# A nanobody against a Moraxella winged helix-turn-helix protein

The surface covered by the nanobody was mainly one helix of a winged helix-turn-helix domain-containing protein from Moraxella. Aspartates and an arginine made one end of the site polar, while isoleucine, leucine and methionine formed a hydrophobic stripe farther along. All structures and binding effects described here came from computation, and experiments might tell a different story.

Target sequence: MTQNQQILDYLMAGNTITPLEALERFGCFSLAARVYELKNTHGKPIQSKLIELPNGKRCAQYWLDRDYIAITSLKDQMGVNGVKSV

Starting nanobody: QVQLQESGGGLVQAGGSLRLSCTTSGRTSSISALSWFRQAPGEEREFVGAIALRIDFTYYADSVKGRFTISRDNAKNTFYLQMNSLKTEDTAVYYCAAIVYDDYGNPGNNITYWGQGTQVTVSS

Predicted starting complex, target first:
């Protein structure tokens, strides 16, 4: 599984992610590069903002919009429901 | 508490265009997303496209990208599917579906409301 896919799956679960979390969870040293690829190559509507950490430094935080997650989950459910009809 | 009514289906020749409408009623302000699905005879219902309303983001299945466009008219509580360059494989019953969250807005706690469907037939 690629780092892009690991990060995408994490965001699709409704989580936010910061560079430190990406390093700790996935060994990802450049979250900004993975987000750029997900946004521009794969068309994922990842949102971002700057947050202040407890040590006073700032970093980016990323997430997927709730409505996008809900639509995509419905699309996947329709496929699963069709398969399960047996 | 949300009702959906599709309209605008019909018979059209390949290469032609058709615009479907999905008129919403009831608690329409609670709708967070609107999507279009289609089902051909003997096949499973498949995703066509959708709009995430809060971020005004539309996306489409690869099979229709570049040919179909979703739009909306908030004053009429209506969403549209503009279908251009129609092909015989686009023949299906088209359904709209609205996603509504519970009062707490939790992503895992949503309800999907479906319309009755409208038939689109593309002849060669």
């Amino acid at each position: 599984m690629t780092q892009n896919q690991q990060i995408l799956d994490y965001l699709m679960a409704g989580n936010t992610i910061t560079p430190l979390e990406a390093l700790e969870r996935f060994g990802c040293f450049s979250l900004a590069a993975r987000v750029y690829e997900l946004k521009n190559t794969h068309g994922k509507p990842i949102q971002s903002k700057l947050i202040e950490l407890p040590n006073g430094k700032r970093c980016a935080q990323y997430w997927l919009d709730r409505d996008y997650i809900a639509i995509t989950s419905l699309k996947d459910q329709m496929g699963v429901n069709g398969v399960k009809s047996v | 508490q949300v009702q959906l009514q599709e309209s605008g289906g019909g018979l059209v020749q390949a290469g032609g265009s058709l615009r479907l409408s999905c008129t919403t009623s009831g608690r329409t302000s609670s709708i967070s997303a609107l999507s279009w699905f289609r089902q051909a005879p003997g096949e499973e219902r498949e995703f066509v496209g959708a709009i995430a309303l809060r971020i005004d983001f539309t996306y489409y299945a690869d099979s229709v990208k570049g040919r179909f466009t979703i739009s909306r008219d908030n004053a009429k509580n209506t969403f549209y599917l503009q279908m251009n360059s129609l092909k015989t494989e686009d023949t299906a019953v088209y359904y709209c579906a609205a996603i509504v969250y519970d009062d707490y807005g939790n992503p895992g706690n949503n309800i999907t409301y479906w319309g009755q469907g409208t038939q689109v037939t593309v002849s060669s």

Numbering runs sequentially along each chain rather than by an antibody convention, and residues belong to the nanobody unless marked as the target's.

In the starting model, CDR2 lay across target Pro45, Asp65, Asp67 and Tyr68, while CDR1 met target Asp67 and Ile71. CDR3 reached from target Arg66 to Leu74, and framework residues Phe37, Arg45, Phe47 and Trp114 covered the patch formed by target Leu74, Lys75 and Met78. Each mutant was made from the best design so far, the incumbent, and compared with it.

## CDR2 at the charged end of the helix

Arg54Ser replaced a CDR2 arginine that formed a salt bridge with target Asp65 and a backbone hydrogen bond to target Asp67, while lying near the positive charge of target Arg66. Computed binding went up, and the mutant became the incumbent.

Ser54 kept the backbone bond, hydrogen-bonded to both aspartates and packed against target Asp67. Elsewhere, Ser35 met target Ile71, Ala52 met target Tyr68, and Tyr59 exchanged target Ile71 for Lys75. Serine can bond to carboxylates without bringing a positive charge near target Arg66, which may have helped in this background, although the surrounding adjustments could have mattered as much.

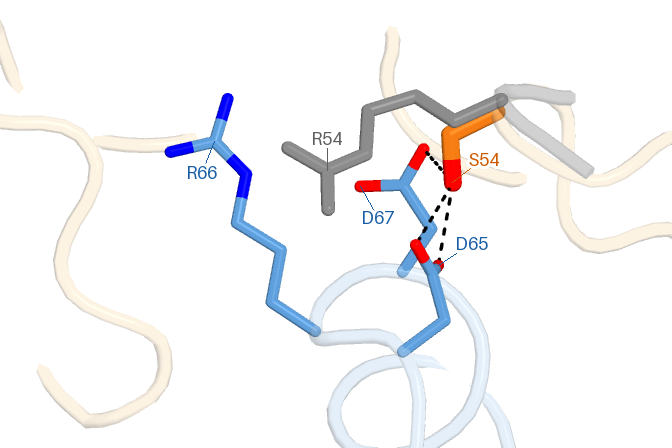
Arg54Ser beside target Asp65, Arg66 and Asp67, with the old side chain in gray, the new one in orange and target residues in blue. Dashes in these pictures mark polar contacts in a single prediction; the text goes by what most predictions agree on, which may be fewer bonds.

Ala52Leu enlarged a CDR2 side chain that rested against target Asp67 and Tyr68. The mutant was predicted to bind more tightly and was carried forward. Leucine kept those contacts and also reached target Asp65, suggesting that it filled space alanine had left open. Around it, Ser32 gained a hydrogen bond to target Asp67, Ala33 shifted from target Ile71 to Asp67, and Phe47 met target Ile71. Ser35 lost its packing on target Ile71, and Ser54 its bond to target Asp65.

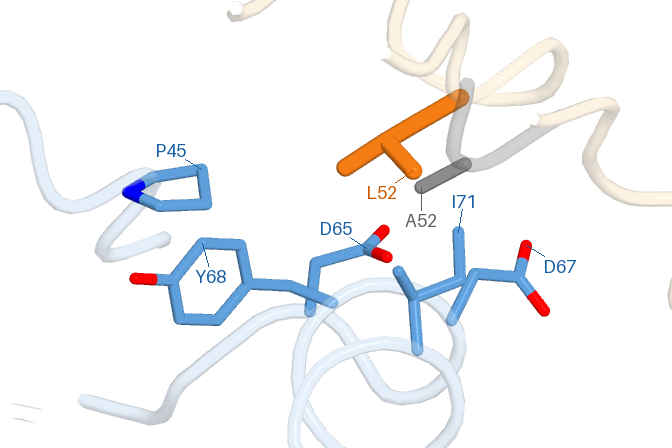
Ala52Leu among target Pro45, Asp65, Asp67, Tyr68 and Ile71.

## The loops around target Arg66 and Asp67

Tyr101Ser removed a CDR3 ring that lay against target Arg66 and hydrogen-bonded to its backbone. Computed binding was about the same, so the incumbent stayed. The serine formed a hydrogen bond to target Asp67, which might have offset the loss, or the original contacts may simply have contributed little.

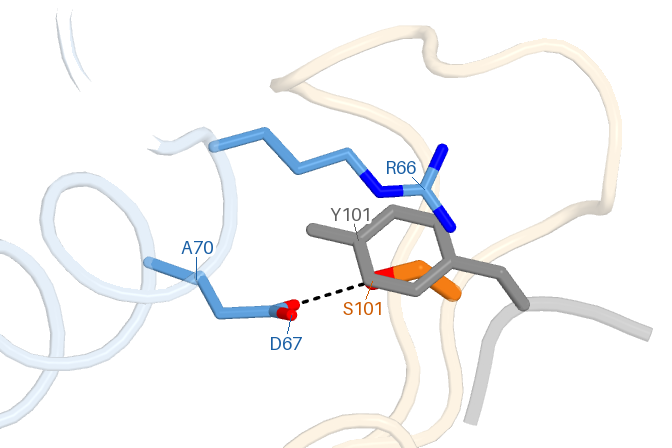
Tyr101Ser near target Arg66, Asp67 and Ala70.

Ala33Leu in CDR1 was combined with Leu52Tyr, Ser54Lys and Tyr59Ile in CDR2. Ala33 had packed against target Asp67, Leu52 against target Asp65, Asp67 and Tyr68, and Tyr59 against target Tyr68, while Ser54 only grazed the aspartates. Computed binding went down sharply, and the mutant was discarded. It could not be placed reliably on the target, so its contacts were unknown. Crowding from three larger side chains around target Asp67 was plausible, but no single substitution could be blamed.

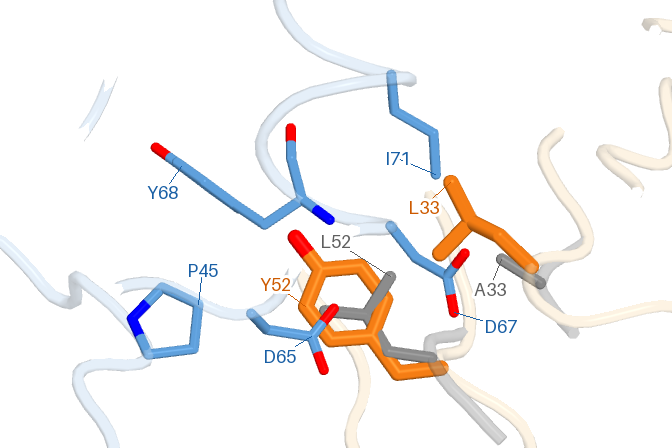
Leu52Tyr and Ala33Leu laid onto the incumbent's pose, with target Pro45, Asp65, Asp67, Tyr68 and Ile71.

## CDR3 and the rim of the interface

Asp102Ser removed a negative charge from a CDR3 position with no stable target contact. Predicted binding held level, and the substitution was not kept. Serine made no lasting contact either, suggesting that the target was largely indifferent to this charge.

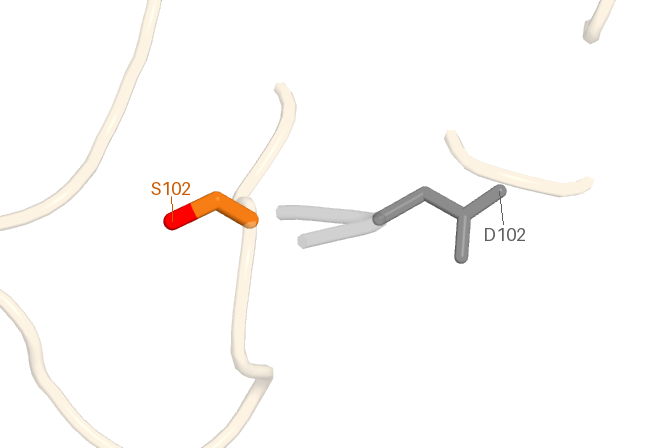
Asp102Ser, with no target residue close enough to be drawn.

Val100Gly deleted the side chain of another CDR3 residue that did not consistently touch the target. The incumbent remained, as computed binding hardly moved. Glycine also stayed out of contact, and any added backbone freedom apparently cost little.

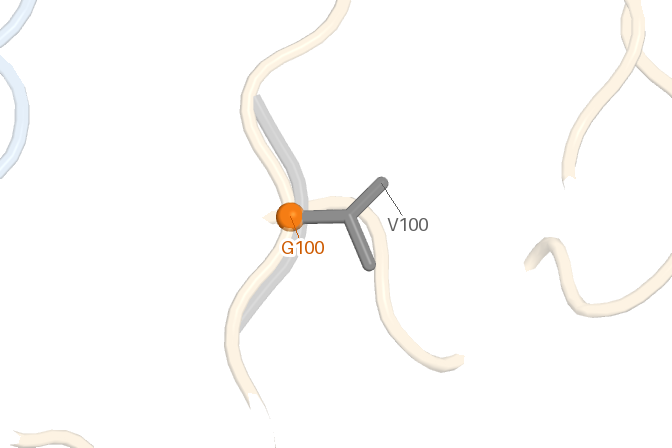
Val100Gly, with no target residue within drawing range.

Asn110Ile put a hydrophobic side chain where a CDR3 asparagine had brushed target Ala70. There was no appreciable change in predicted binding, and asparagine was retained. Isoleucine made equally slight contact, so it probably buried too little surface to help.

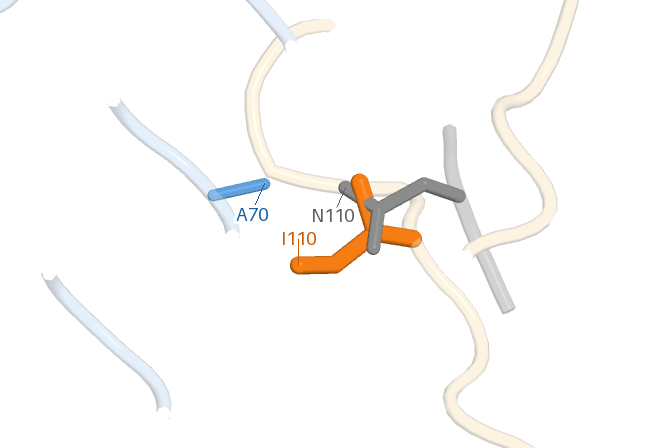
Asn110Ile next to target Ala70.

Pro107Thr replaced a CDR3 proline in glancing contact with target Arg66. The mutant was predicted to bind about as tightly as the incumbent and was set aside. Threonine had no persistent contact, while Thr112 settled against target Leu74. These small shifts seemed either to cancel or to matter little.

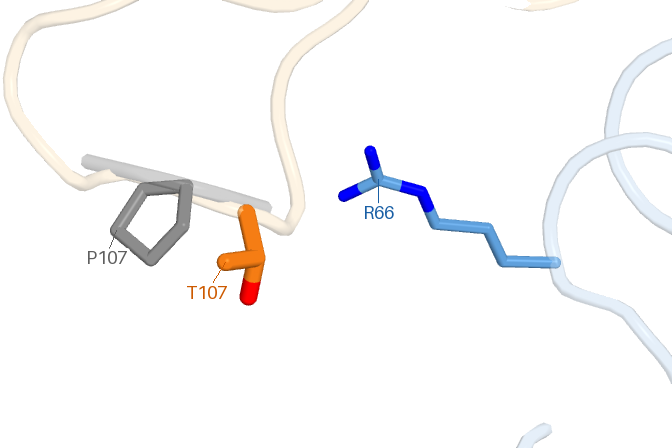
Pro107Thr near target Arg66.

Ser54Arg and Thr58Lys in CDR2 came together with Asn106Asp and Asn110Pro in CDR3. Ser54 had lightly touched target Asp65 and Asp67, Asn110 had skimmed target Ala70, and the other two had no regular partner. Computed binding was essentially unchanged, and none of the four was adopted. Arg54 recovered its salt bridge to target Asp65 along with its proximity to target Arg66, so attraction and repulsion may have balanced. Pro110 still only skimmed target Ala70, and Lys58 and Asp106 stayed out of contact.

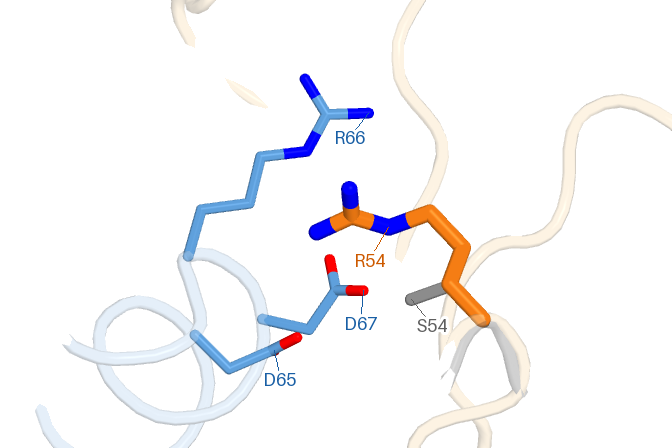
Ser54Arg with target Asp65, Arg66 and Asp67.

## The middle of the helix and its polar end

Ser35Ile changed a CDR1 serine that just reached target Ile71. Predicted binding stayed where it was, as did the incumbent. Ile35 did pack against target Ile71, a chemically suitable pairing, and the contacts did not explain why it brought no gain.

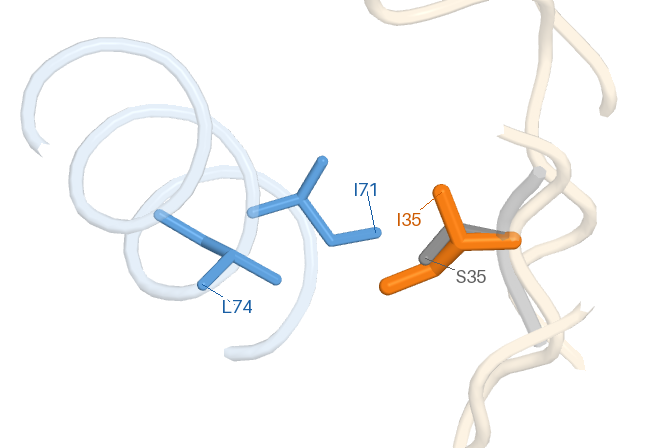
Ser35Ile beside target Ile71 and Leu74.

Ser54Arg was next joined by Asn106Asp, Pro107Thr and Asn109Ser in CDR3. Ser54 had been in faint contact with target Asp65 and Asp67, and Pro107 with target Arg66, while neither asparagine engaged the target. The combination left computed binding much as before and was dropped. Arg54 lay near target Arg66, this time without the salt bridge, and none of the new CDR3 residues made steady contact. That stretch of the loop appeared tolerant of change.

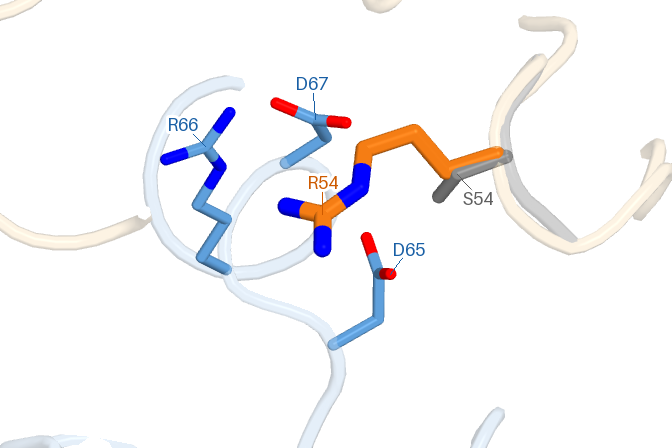
Ser54Arg near target Asp65, Arg66 and Asp67.

Tyr101Ala cut back to a methyl group the tyrosine that packed against target Arg66 and bonded to its backbone. Computed binding showed no real change, and the incumbent kept its tyrosine. Alanine made no stable contact and, unlike the earlier serine, offered no replacement hydrogen bond. The simplest reading of both mutants was that the tyrosine's contacts added little, however convincing they looked.

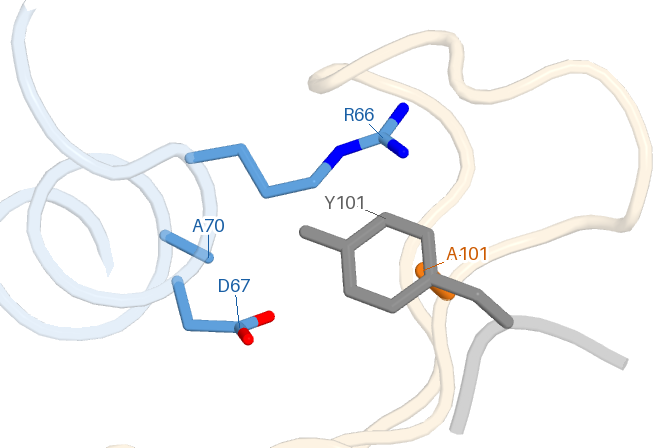
Tyr101Ala with target Arg66, Asp67 and Ala70.

Ala33His introduced a ring at the CDR1 position where a methyl group sat against target Asp67. This mutant was predicted to bind far more weakly and was rejected. No dependable bound arrangement emerged, but the likely cause was a lack of room against the helix. That would also fit the earlier mutant containing Ala33Leu, although only histidine was tested alone.

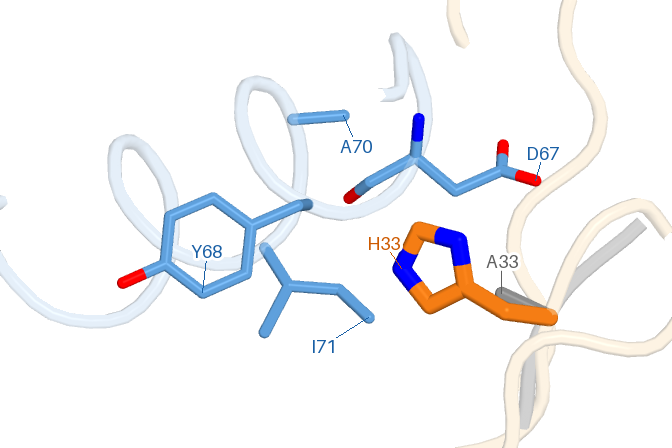
Ala33His laid onto the incumbent's pose, with target Asp67, Tyr68, Ala70 and Ile71.

Ser54Arg alone restored the starting residue in place of a serine that grazed target Asp65 and Asp67. Predicted binding was about equal to the incumbent's, and serine stayed. Arginine packed against target Arg66 despite their like charges and formed no salt bridge. The earlier advantage of serine therefore seemed to depend on context, perhaps fading once Leu52 was present and the serine's hydrogen bonds had loosened.

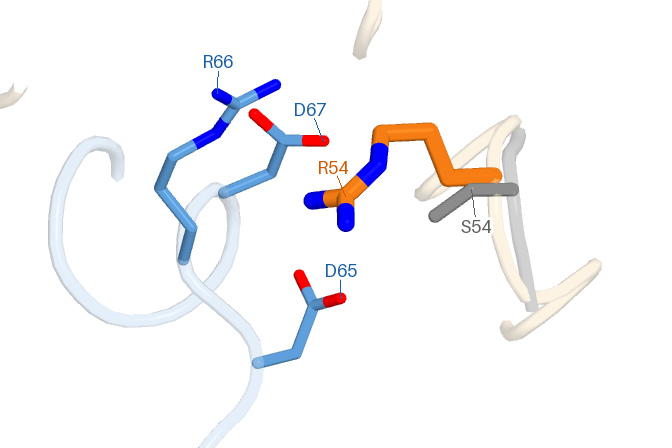
Ser54Arg alongside target Asp65, Arg66 and Asp67.

## The hydrophobic stripe and its flanking loops

Thr112Ile made a CDR3 residue at the edge of target Leu74 more hydrophobic. Computed binding remained level, so the substitution was not taken up. Isoleucine also made only marginal contact with that leucine, suggesting that a nonpolar side chain offered little without closer packing.

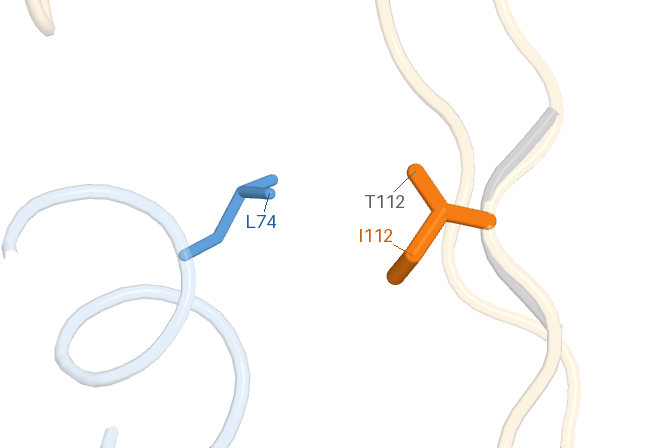
Thr112Ile beside target Leu74.

Ser29Ala in CDR1 was combined with Ile99Pro, Val100Gly and Asp102Ser in CDR3. Of the original residues, only Ile99 had a steady contact, with target Ile71. Computed binding went up, and all four substitutions passed into the new incumbent.

Pro99 still packed against target Ile71, and the other three remained out of contact. Ser35 regained its packing on target Ile71, Ser54 bonded again to target Asp65, and Ile55 met target Pro45, while Leu52 lost target Asp65. The adjacent proline and glycine may have reshaped CDR3 and let the other loops settle differently. Val100Gly and Asp102Ser had each been neutral alone, but Ile99Pro and Ser29Ala were never isolated, so the gain could be assigned only to the set.

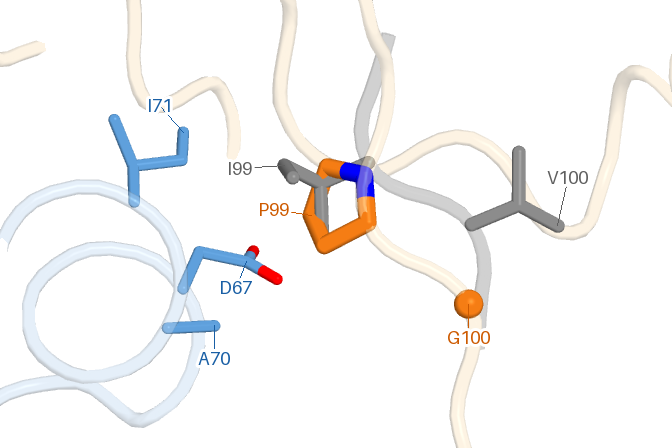
Ile99Pro and Val100Gly near target Asp67, Ala70 and Ile71.

Ser32Ile, Ala50Glu, Tyr59Phe and Thr112Phe together altered all three CDRs. Ser32 had hydrogen-bonded to target Asp67, Ala50 had rested on target Ile71 and Thr112 on target Leu74, and Tyr59 had packed against target Tyr68 while bonding to target Thr72. The mutant was predicted to bind much more weakly and went no further. Its position on the target was too uncertain to show contacts. Loss of the hydroxyls at positions 32 and 59, a charge against target Ile71, or extra bulk at position 112 could each have contributed.

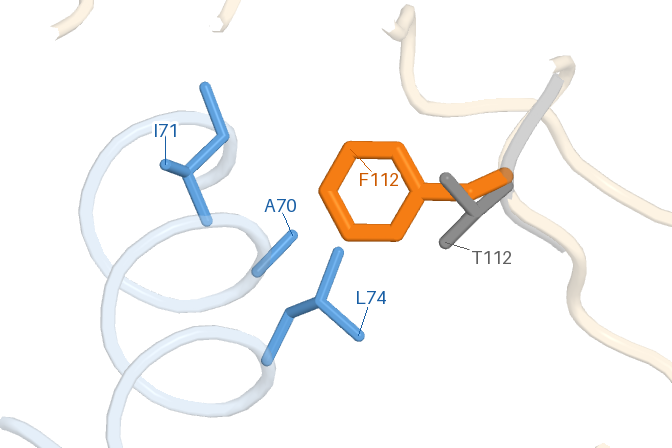
Thr112Phe laid onto the incumbent's pose, with target Ala70, Ile71 and Leu74.

Ser35Gln lengthened the CDR1 side chain that now packed against target Ile71. Computed binding went down, and serine was retained. Glutamine touched the same residue, so the contacts alone did not explain the loss. Since isoleucine had been tolerated in an earlier incumbent, the cost may have come from fitting a long polar side chain against a hydrophobic surface.

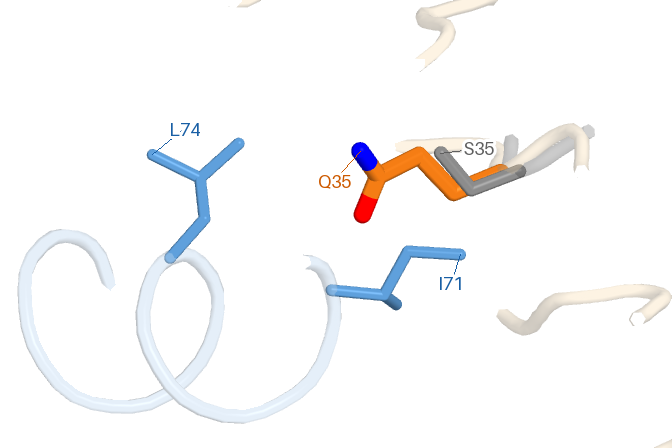
Ser35Gln next to target Ile71 and Leu74.

Ser54Arg was tried with Tyr104Pro, Asn106Asp and Thr112Val in CDR3. Ser54 had hydrogen-bonded to target Asp65 and Thr112 had lain against target Leu74, while the other two had no stable contact. Predicted binding was little altered, and the incumbent stood. Arg54 exchanged the hydrogen bond for a salt bridge, again close to target Arg66. Val112 preserved the packing on target Leu74, and Pro104 and Asp106 stayed clear, so the mutant probably traded contacts for roughly equivalent ones.

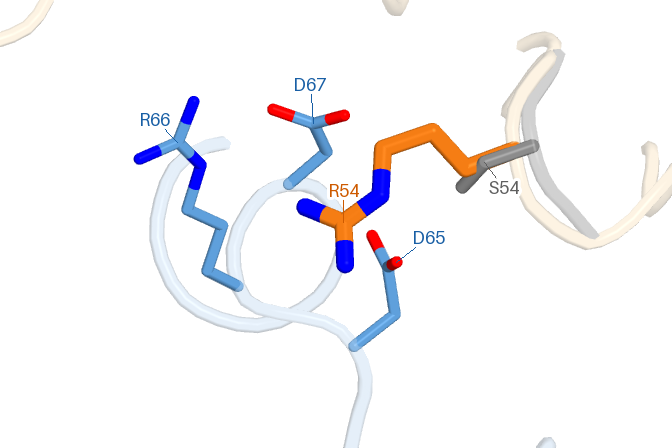
Ser54Arg shown with target Asp65, Arg66 and Asp67.

## The interface as a whole

The best design carried Ser29Ala, Ala52Leu, Arg54Ser, Ile99Pro, Val100Gly and Asp102Ser. It was predicted to bind far more tightly than the starting nanobody, and its interface was modelled with confidence.

Final nanobody: QVQLQESGGGLVQAGGSLRLSCTTSGRTASISALSWFRQAPGEEREFVGAILLSIDFTYYADSVKGRFTISRDNAKNTFYLQMNSLKTEDTAVYYCAAPGYSDYGNPGNNITYWGQGTQVTVSS

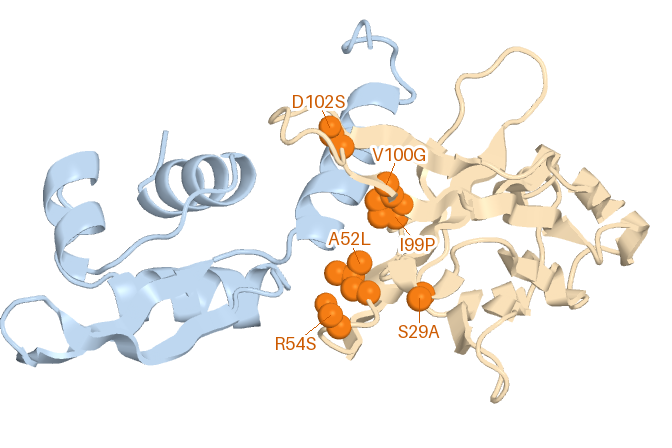
The final complex, with the target in pale blue, the nanobody in pale orange and side chains that differ from the start as orange spheres.

At the polar end of the helix, the predictions favored a close fit around target Asp67, with a small alanine at position 33 and leucine rather than alanine at position 52. Serine was favored at position 54 at first, though arginine did about as well in later backgrounds. The best design also kept hydrogen bonds from Ser32 to target Asp67 and from Tyr59 to target Thr72, with Ile55 and Phe57 over target Pro45. None of those four residues was tested alone.

Along the hydrophobic stripe, the favored design surrounded target Ile71 with uncharged side chains: Ser35, Phe47, Ala50 and Pro99, the last supported only as part of its set of four substitutions. Phe37 and Trp114 covered target Leu74 and Met78, joined by Thr112 on the leucine and Arg45 on the methionine. The framework was never varied, so its importance rested on the modelled contacts alone.

The predictions argued against bulk at position 33 and glutamine at position 35. They also disfavored combinations that enlarged several residues around target Asp67, or that removed interface hydroxyls while adding charge and bulk along the stripe. Substitutions tried from position 101 to 110 made little difference on their own or in combinations that left Ile99 or Pro99 as it was, and extra hydrophobicity brought no computed gain where a side chain only grazed the target.